Nanobody variants against an actinomycete YlxR domain-containing protein

An aspartate at the start of a helix marked the site on the YlxR domain-containing protein from Actinomycetes, and the starting nanobody cupped it with backbone hydrogen bonds from CDR2. All structures and binding effects here were computed, not measured, and may be mistaken.

Target sequence: MVQRRGSDLTHIGPVRTCIGCRARTLPSELLRVVVVDGAVVPDTRRRLPGRGAWLHPDPDCLRNAEKRRAFPRAFRVQGPLDVERVRGHLEQCGQEVMGSPRDQQEARKQVDPS

Starting nanobody: QVQLVESGGGLVQAGGSLRLSCAASGFTSGFPPMAWFRRAPGKEREFVAAIGRLGYTTFYTDSVKGRFTISRDHAKNTVSLQMNSLRPEDTAVYYCAAVAYNSGTGKRYTYWGQGTRVTVSA

Predicted structure:
Amino acid sequence: MVQRRGSDLTHIGPVRTCIGCRARTLPSELLRVVVVDGAVVPDTRRRLPGRGAWLHPDPDCLRNAEKRRAFPRAFRVQGPLDVERVRGHLEQCGQEVMGSPRDQQEARKQVDPS
Amino acid sequence: QVQLVESGGGLVQAGGSLRLSCAASGFTSGFPPMAWFRRAPGKEREFVAAIGRLGYTTFYTDSVKGRFTISRDHAKNTVSLQMNSLRPEDTAVYYCAAVAYNSGTGKRYTYWGQGTRVTVSA
Repeated sequence: MVQRRGSDLTHIGPVRTCIGCRARTLPSELLRVVVVDGAVVPDTRRRLPGRGAWLHPDPDCLRNAEKRRAFPRAFRVQGPLDVERVRGHLEQCGQEVMGSPRDQQEARKQVDPS
Repeated sequence: QVQLVESGGGLVQAGGSLRLSCAASGFTSGFPPMAWFRRAPGKEREFVAAIGRLGYTTFYTDSVKGRFTISRDHAKNTVSLQMNSLRPEDTAVYYCAAVAYNSGTGKRYTYWGQGTRVTVSA
């Protein structure tokens, strides 16, 4: 059996490593995060300057990154970083699919407006 | 090609238990967060339970909290829903769903199984 690394024509573009679970995957599956004034913030449009890290938009990956103290190490800063903006972003997405009134409203918005 | 196949539905008396299973295949970059939804006759599909990518976090709708338990088996790429103390209002078609991540803007349940029917008789 022969398997050629990098010869698979279906893979295009760079891969990134999730800072939480350490899996290598496509950037399209990950949230870029950066540090702004001592806080880790989501960079959904990938326009914020500075050193970035990559994270599945998944509470498990955030939890694991926090437990491993991965954000200060990745951003080369001393002391704890405030991750509540990232946590809030992830909770918003989770709430939208759990049947809250907001989740019901977001589900209707996902229907093609035309 | 992604496939989600539910099993374990059936007819059960109120107060009884069932265990649903969802076999997931076709994911190339690891297996994503999973959830169960249900659709009762004449109603919209509603969220039941979800489990995170690593199995650490779980979420439940209020009406099933304490009665249903979602779990995943990483080796088999399956997600299960243990349903205890079943009530007639739990009667529905239950669907397994999987997340497709998109550029970190949020997650959506993009992949869906065909459903397995659960009927709880009084």

That aspartate was target D60. Elsewhere, binder F47 and F59 lay against target M98, and binder Y109 against target V97. Numbering is sequential along each chain, not by an antibody scheme.

1. With G52L, V99F and S103K, the binder was expected to bind more tightly, and this variant became the incumbent. Where glycine had only grazed the target, leucine covered target D58, P59 and V97, and binder F99 also reached V97. Lysine rested on target S28 but gave up serine's backbone hydrogen bond. The pose moved, and added nonpolar contact plausibly helped, though no replacement was isolated.

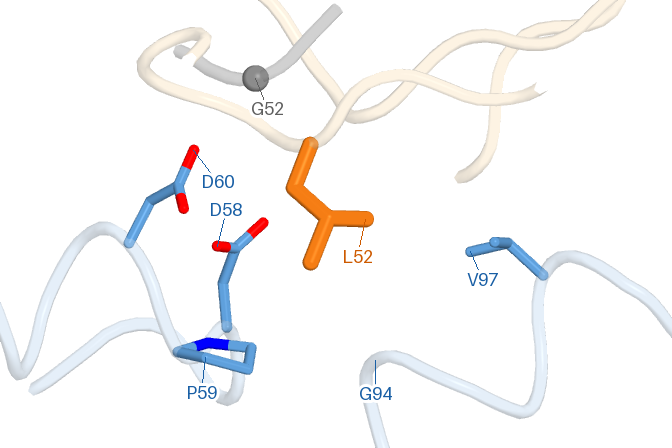
G52L beside target D58, P59 and V97, with the old side chain gray, the new one orange and target residues blue. In every panel, a dashed line is a polar contact in that particular model; a bond that most other predictions lack is treated as absent in the text.

2. Judged against the incumbent, the L52G, R53Y and L54S variant had a far looser predicted hold. It stripped away the leucine on target P59 and V97, the arginine on target H56 and the leucine on target C21 and N64. No reliable pose emerged, so lost CDR2 packing was only a likely cause.

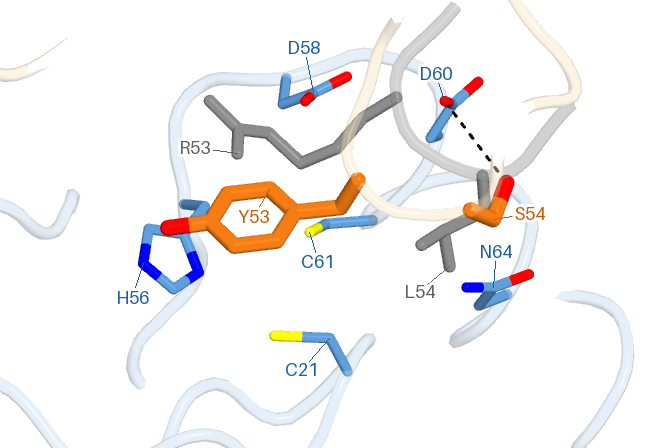
R53Y and L54S near target C21, H56, D58 and N64.

3. Under G30M, R108N and Y111V, modelled binding was much worse. Binder G30 had made no lasting contact, R108 had engaged target E96 and Q104, and Y111 had touched the target's own V111. The variant could not be placed with confidence, leaving the cause unresolved.

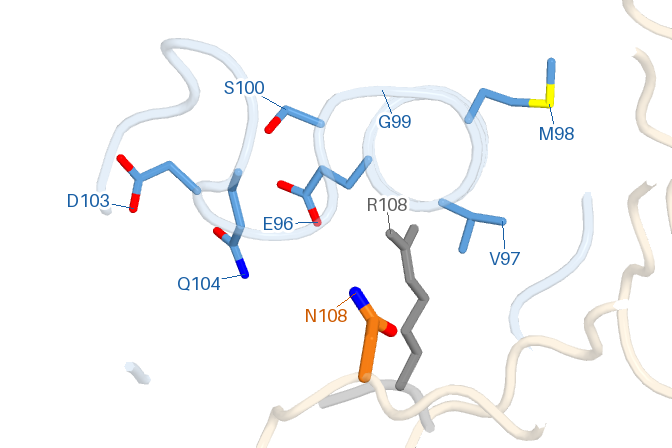
R108N near target E96, D103 and Q104.

4. In silico, F59H lowered affinity sharply. Phenylalanine had spanned target G94, Q95, V97 and M98, whereas histidine kept only M98. In the altered pose, binder L52 also left target V97. This patch seemed to need a larger, less polar ring than histidine's.

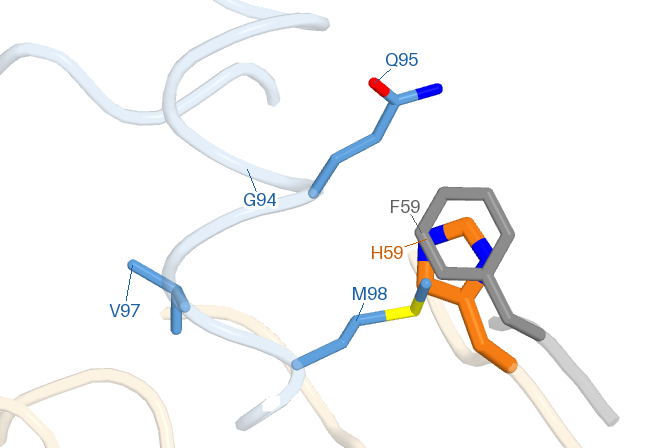
F59H beside target G94, Q95, V97 and M98.

5. In the predictions, F99D, R108W and Y111N appeared to compromise binding severely. Binder positions 99 and 111 lost their steady contacts, and L52 slipped off target V97, although the tryptophan lay on target E96 and V97. Trading a ring on a nonpolar valine for a carboxylate probably contributed.

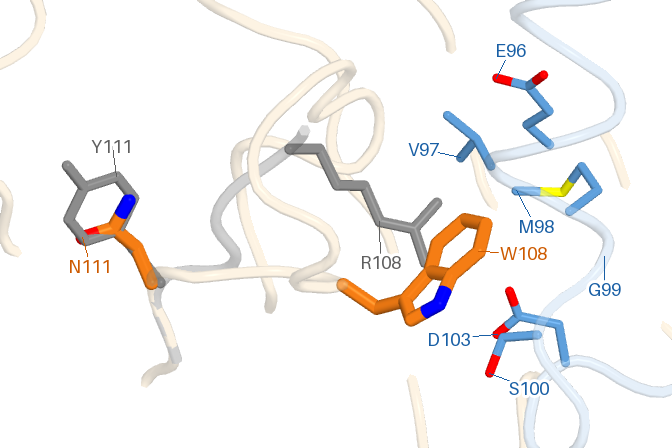
R108W and Y111N near target E96 and V97, with the old binder laid onto the new pose.

6. With R53N, G55Y and Y56G, the binder was expected to bind far less tightly. The original residues had all made backbone hydrogen bonds to target D58 or D60, and binder Y56 had also met target R63 and N64. Relocating a glycine may have distorted this turn, but there was no dependable pose to show it.

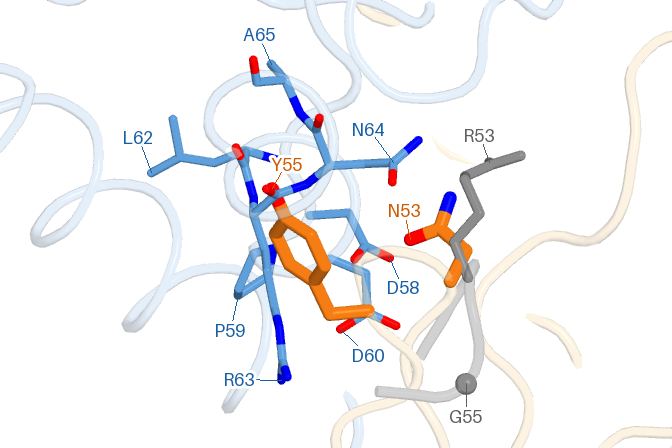
R53N and G55Y near target D58, D60 and R63, with the variant laid onto the earlier pose.

7. Against the incumbent, the L52W, T57R and Y111W variant's computed hold was much looser. It put bulky residues where leucine had fitted against target P59 and V97 and threonine had hydrogen-bonded to target D60. Crowding was plausible, but the new contacts remained uncertain.

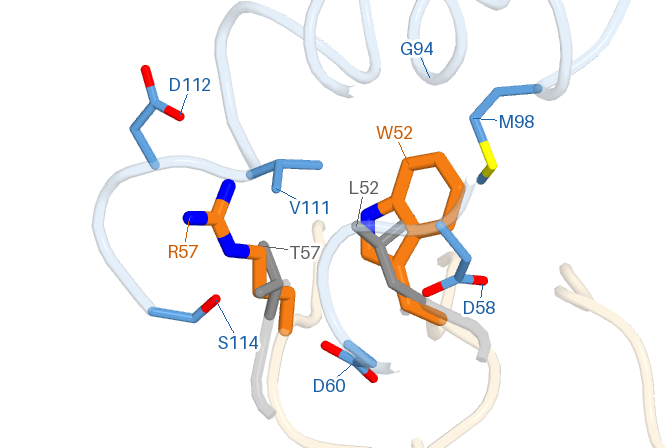
L52W and T57R near target D58, D60 and M98.

8. Under L54F, K103Y and R108P, predicted binding was far worse, with no trustworthy pose. The leucine had nestled among target C21, D60, C61 and N64, the lysine had met target S28, and the arginine target E96. Either oversized rings or proline's restricted backbone could have been responsible.

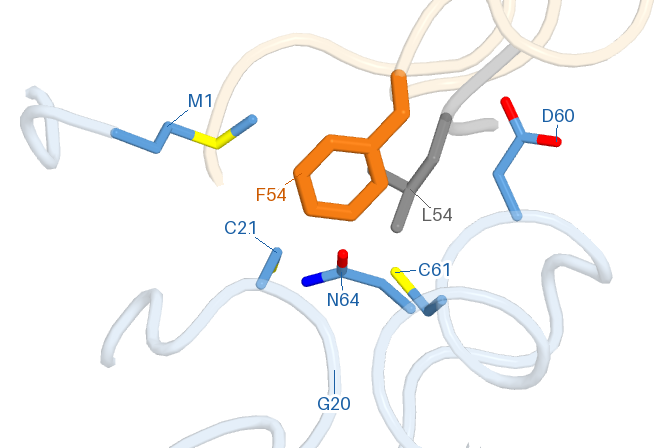
L54F beside target C21, D60, C61 and N64.

9. In silico, F99Y raised affinity greatly, and the variant became the incumbent. The ring stayed on target V97 as the pose adjusted. Binder Y109 gained packing on that valine and a hydrogen bond to its backbone, while binder L52 reached target D60. The added hydroxyl showed no hydrogen bond to the target, so it may have acted by positioning its neighbours.

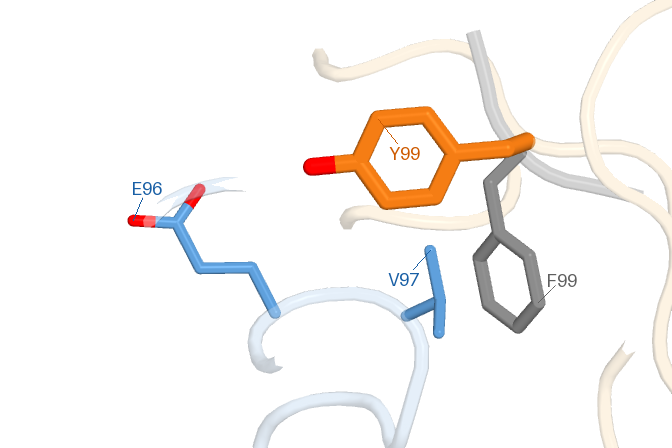
F99Y beside target E96 and V97.

10. As modelled, S29L, G106K and R108N appeared to weaken binding greatly. Leucine spread over target R24, T25 and L26 but lost serine's hydrogen bond to T25. Binder position 106 lost its backbone bond to target S100, and position 108 both its salt bridge to target E96 and its backbone bond to target D103. These polar losses probably outweighed the extra packing.

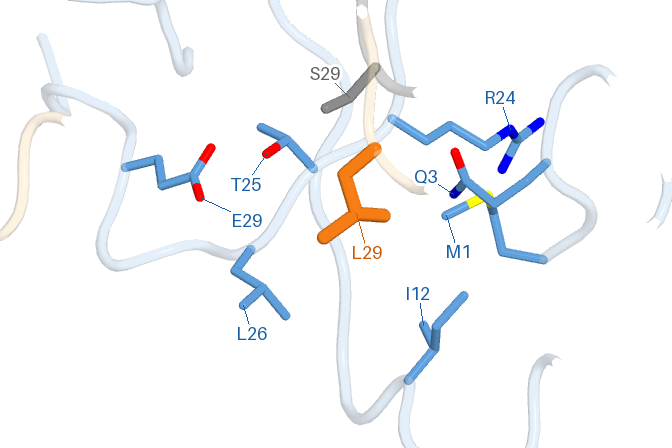
S29L beside target R24, T25 and L26.

11. With L52Q, the binder was expected to bind much less tightly. Glutamine still lay along target D58, P59 and D60 but missed V97, and binder F59 lost target Q95 and V97. A polar amide seemed a poor substitute for leucine in this nonpolar cluster.

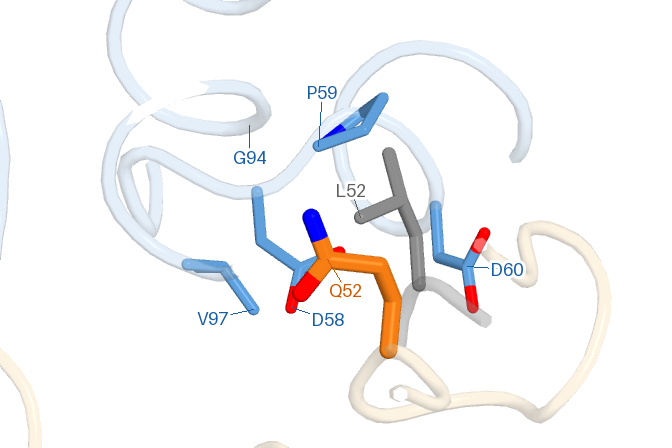
L52Q beside target D58, P59, D60 and V97.

12. Compared with the incumbent, the S29D, L52I and G55Y variant had a far weaker predicted grip and no convincing pose. The serine had bonded to target T25, the leucine had bridged target P59 and V97, and the glycine backbone had bonded to target D60. G55Y had now featured in both this loss and variant 6, though never alone.

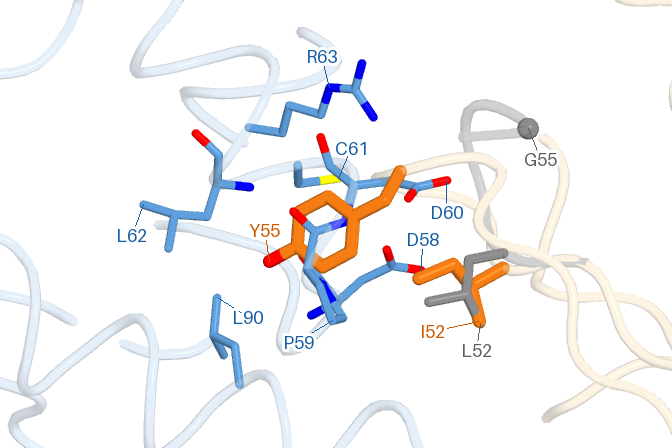
L52I and G55Y near target D58, P59 and D60, with the variant laid onto the earlier pose.

13. Under R53H, computed binding was much worse. Like arginine, histidine leaned on target H56 and bonded through its backbone to target D58, so its own contacts did not explain the drop. The cost may have come from a changed pose, in which binder L52 left target P59 and D60 and binder L54 lost its bond to D60, despite new framework contacts.

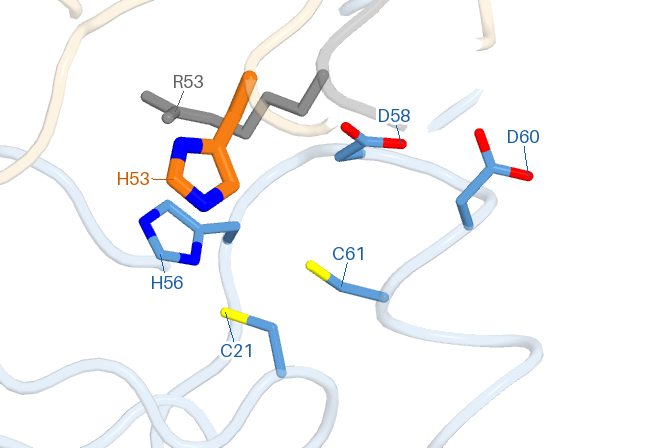
R53H beside target H56, D58 and D60.

14. In silico, R53H, G55N and Y56V cut affinity steeply. Histidine added contacts, including a hydrogen bond to target H56. However, binder positions 55 and 56 lost their backbone bonds to target D60, and valine did not reach target R63 or N64. The gains apparently could not repay a loosened grip on the aspartate.

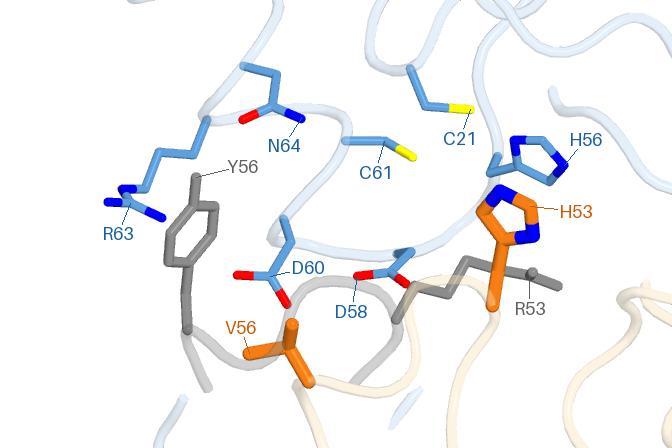
R53H and Y56V near target H56, D60, R63 and N64.

15. In the predictions, T57N, G106E and R108K appeared roughly neutral, and the incumbent stayed. Asparagine kept the hydrogen bonds to target D60, glutamate kept the backbone bond to target S100, and lysine kept the salt bridge to target E96. Preserving these interactions probably made the replacements tolerable.

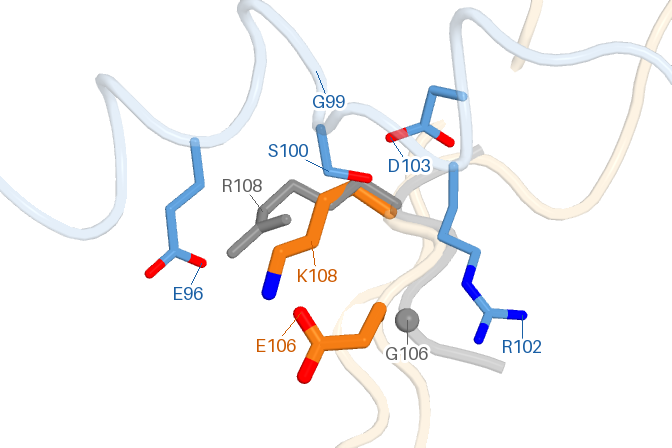
R108K and G106E near target E96, S100 and D103.

16. With L52F, Y99M and Y109F, the binder was expected to bind far more weakly. Binder position 52 exchanged target V97 for M98, while the methionine stayed on V97. Without its hydroxyl, binder position 109 lost the hydrogen bond to that valine's backbone. Together the replacements seemed to disturb the fit around target V97.

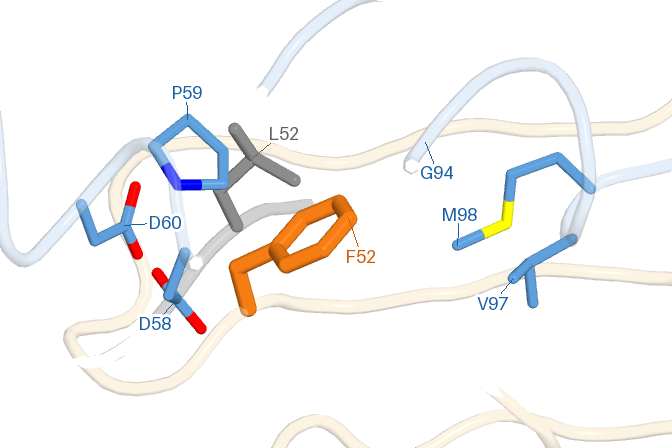
L52F beside target P59, V97 and M98.

17. Judged against the incumbent, the S29F, K103S and K107S variant's predicted hold was firmer, and it took over. Phenylalanine covered target T25 and L26, replacing a hydrogen bond to T25. The restored binder S103 hydrogen-bonded to the backbone of target S28, which lysine no longer steadily touched. Either gain may have outweighed binder K107's lost contacts with target R102 and E106.

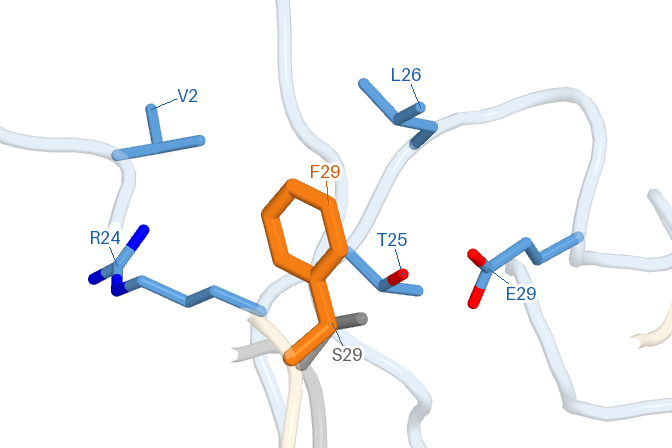
S29F beside target R24, T25 and L26.

18. Under L52W, modelled binding was far worse. Tryptophan kept target D58 and P59 and added D60, G94 and M98, but lost V97. As the pose moved, binder A50 also left target V97, and binder Y56 lost its bond to target N64. The ring was probably too large for the space leucine had filled.

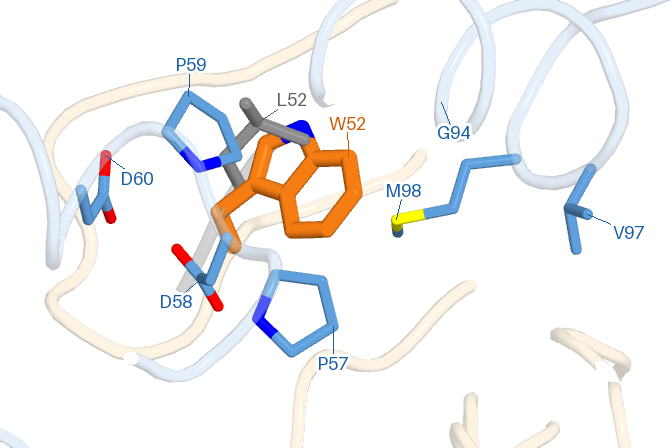
L52W beside target P59, G94, V97 and M98.

The best design was variant 17, which carried S29F, G52L, V99Y and K107S relative to the start. It was predicted to bind far better than the starting nanobody, with a confidently modelled interface.

Final nanobody: QVQLVESGGGLVQAGGSLRLSCAASGFTFGFPPMAWFRRAPGKEREFVAAILRLGYTTFYTDSVKGRFTISRDHAKNTVSLQMNSLRPEDTAVYYCAAYAYNSGTGSRYTYWGQGTRVTVSA

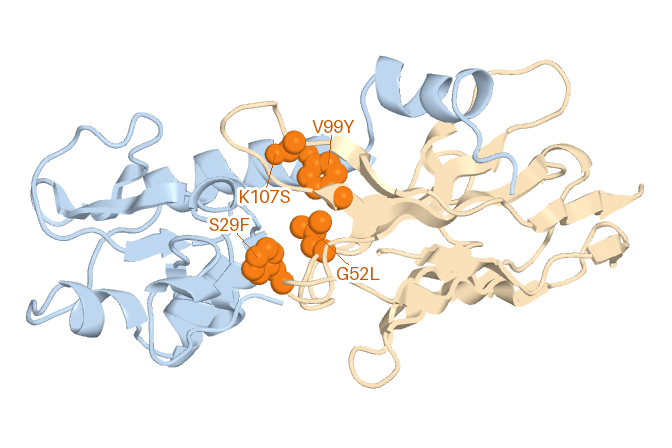
The final complex, with the target pale blue, the binder pale orange and side chains that differ from the start as orange spheres.

The predictions favored a binder that held target D60 with its CDR2 backbone and enclosed target V97 and M98 in nonpolar side chains. Around the aspartate, they favored keeping binder R53, L54, G55 and Y56, with a small hydrogen-bonding residue, threonine or asparagine, at 57. Around the valine, single replacements supported leucine at binder position 52, phenylalanine at 59 and tyrosine at 99, with Y109 bonding to the target backbone. Evidence from combined replacements was weaker, but pointed to phenylalanine at binder position 29, serine at 103, and arginine or lysine at 108 facing target E96. The predictions disfavored a polar or oversized side chain at binder position 52, histidine at 53 or 59, and combinations that replaced G55. Extra contacts were no advantage when they cost the fit on target D60 or V97.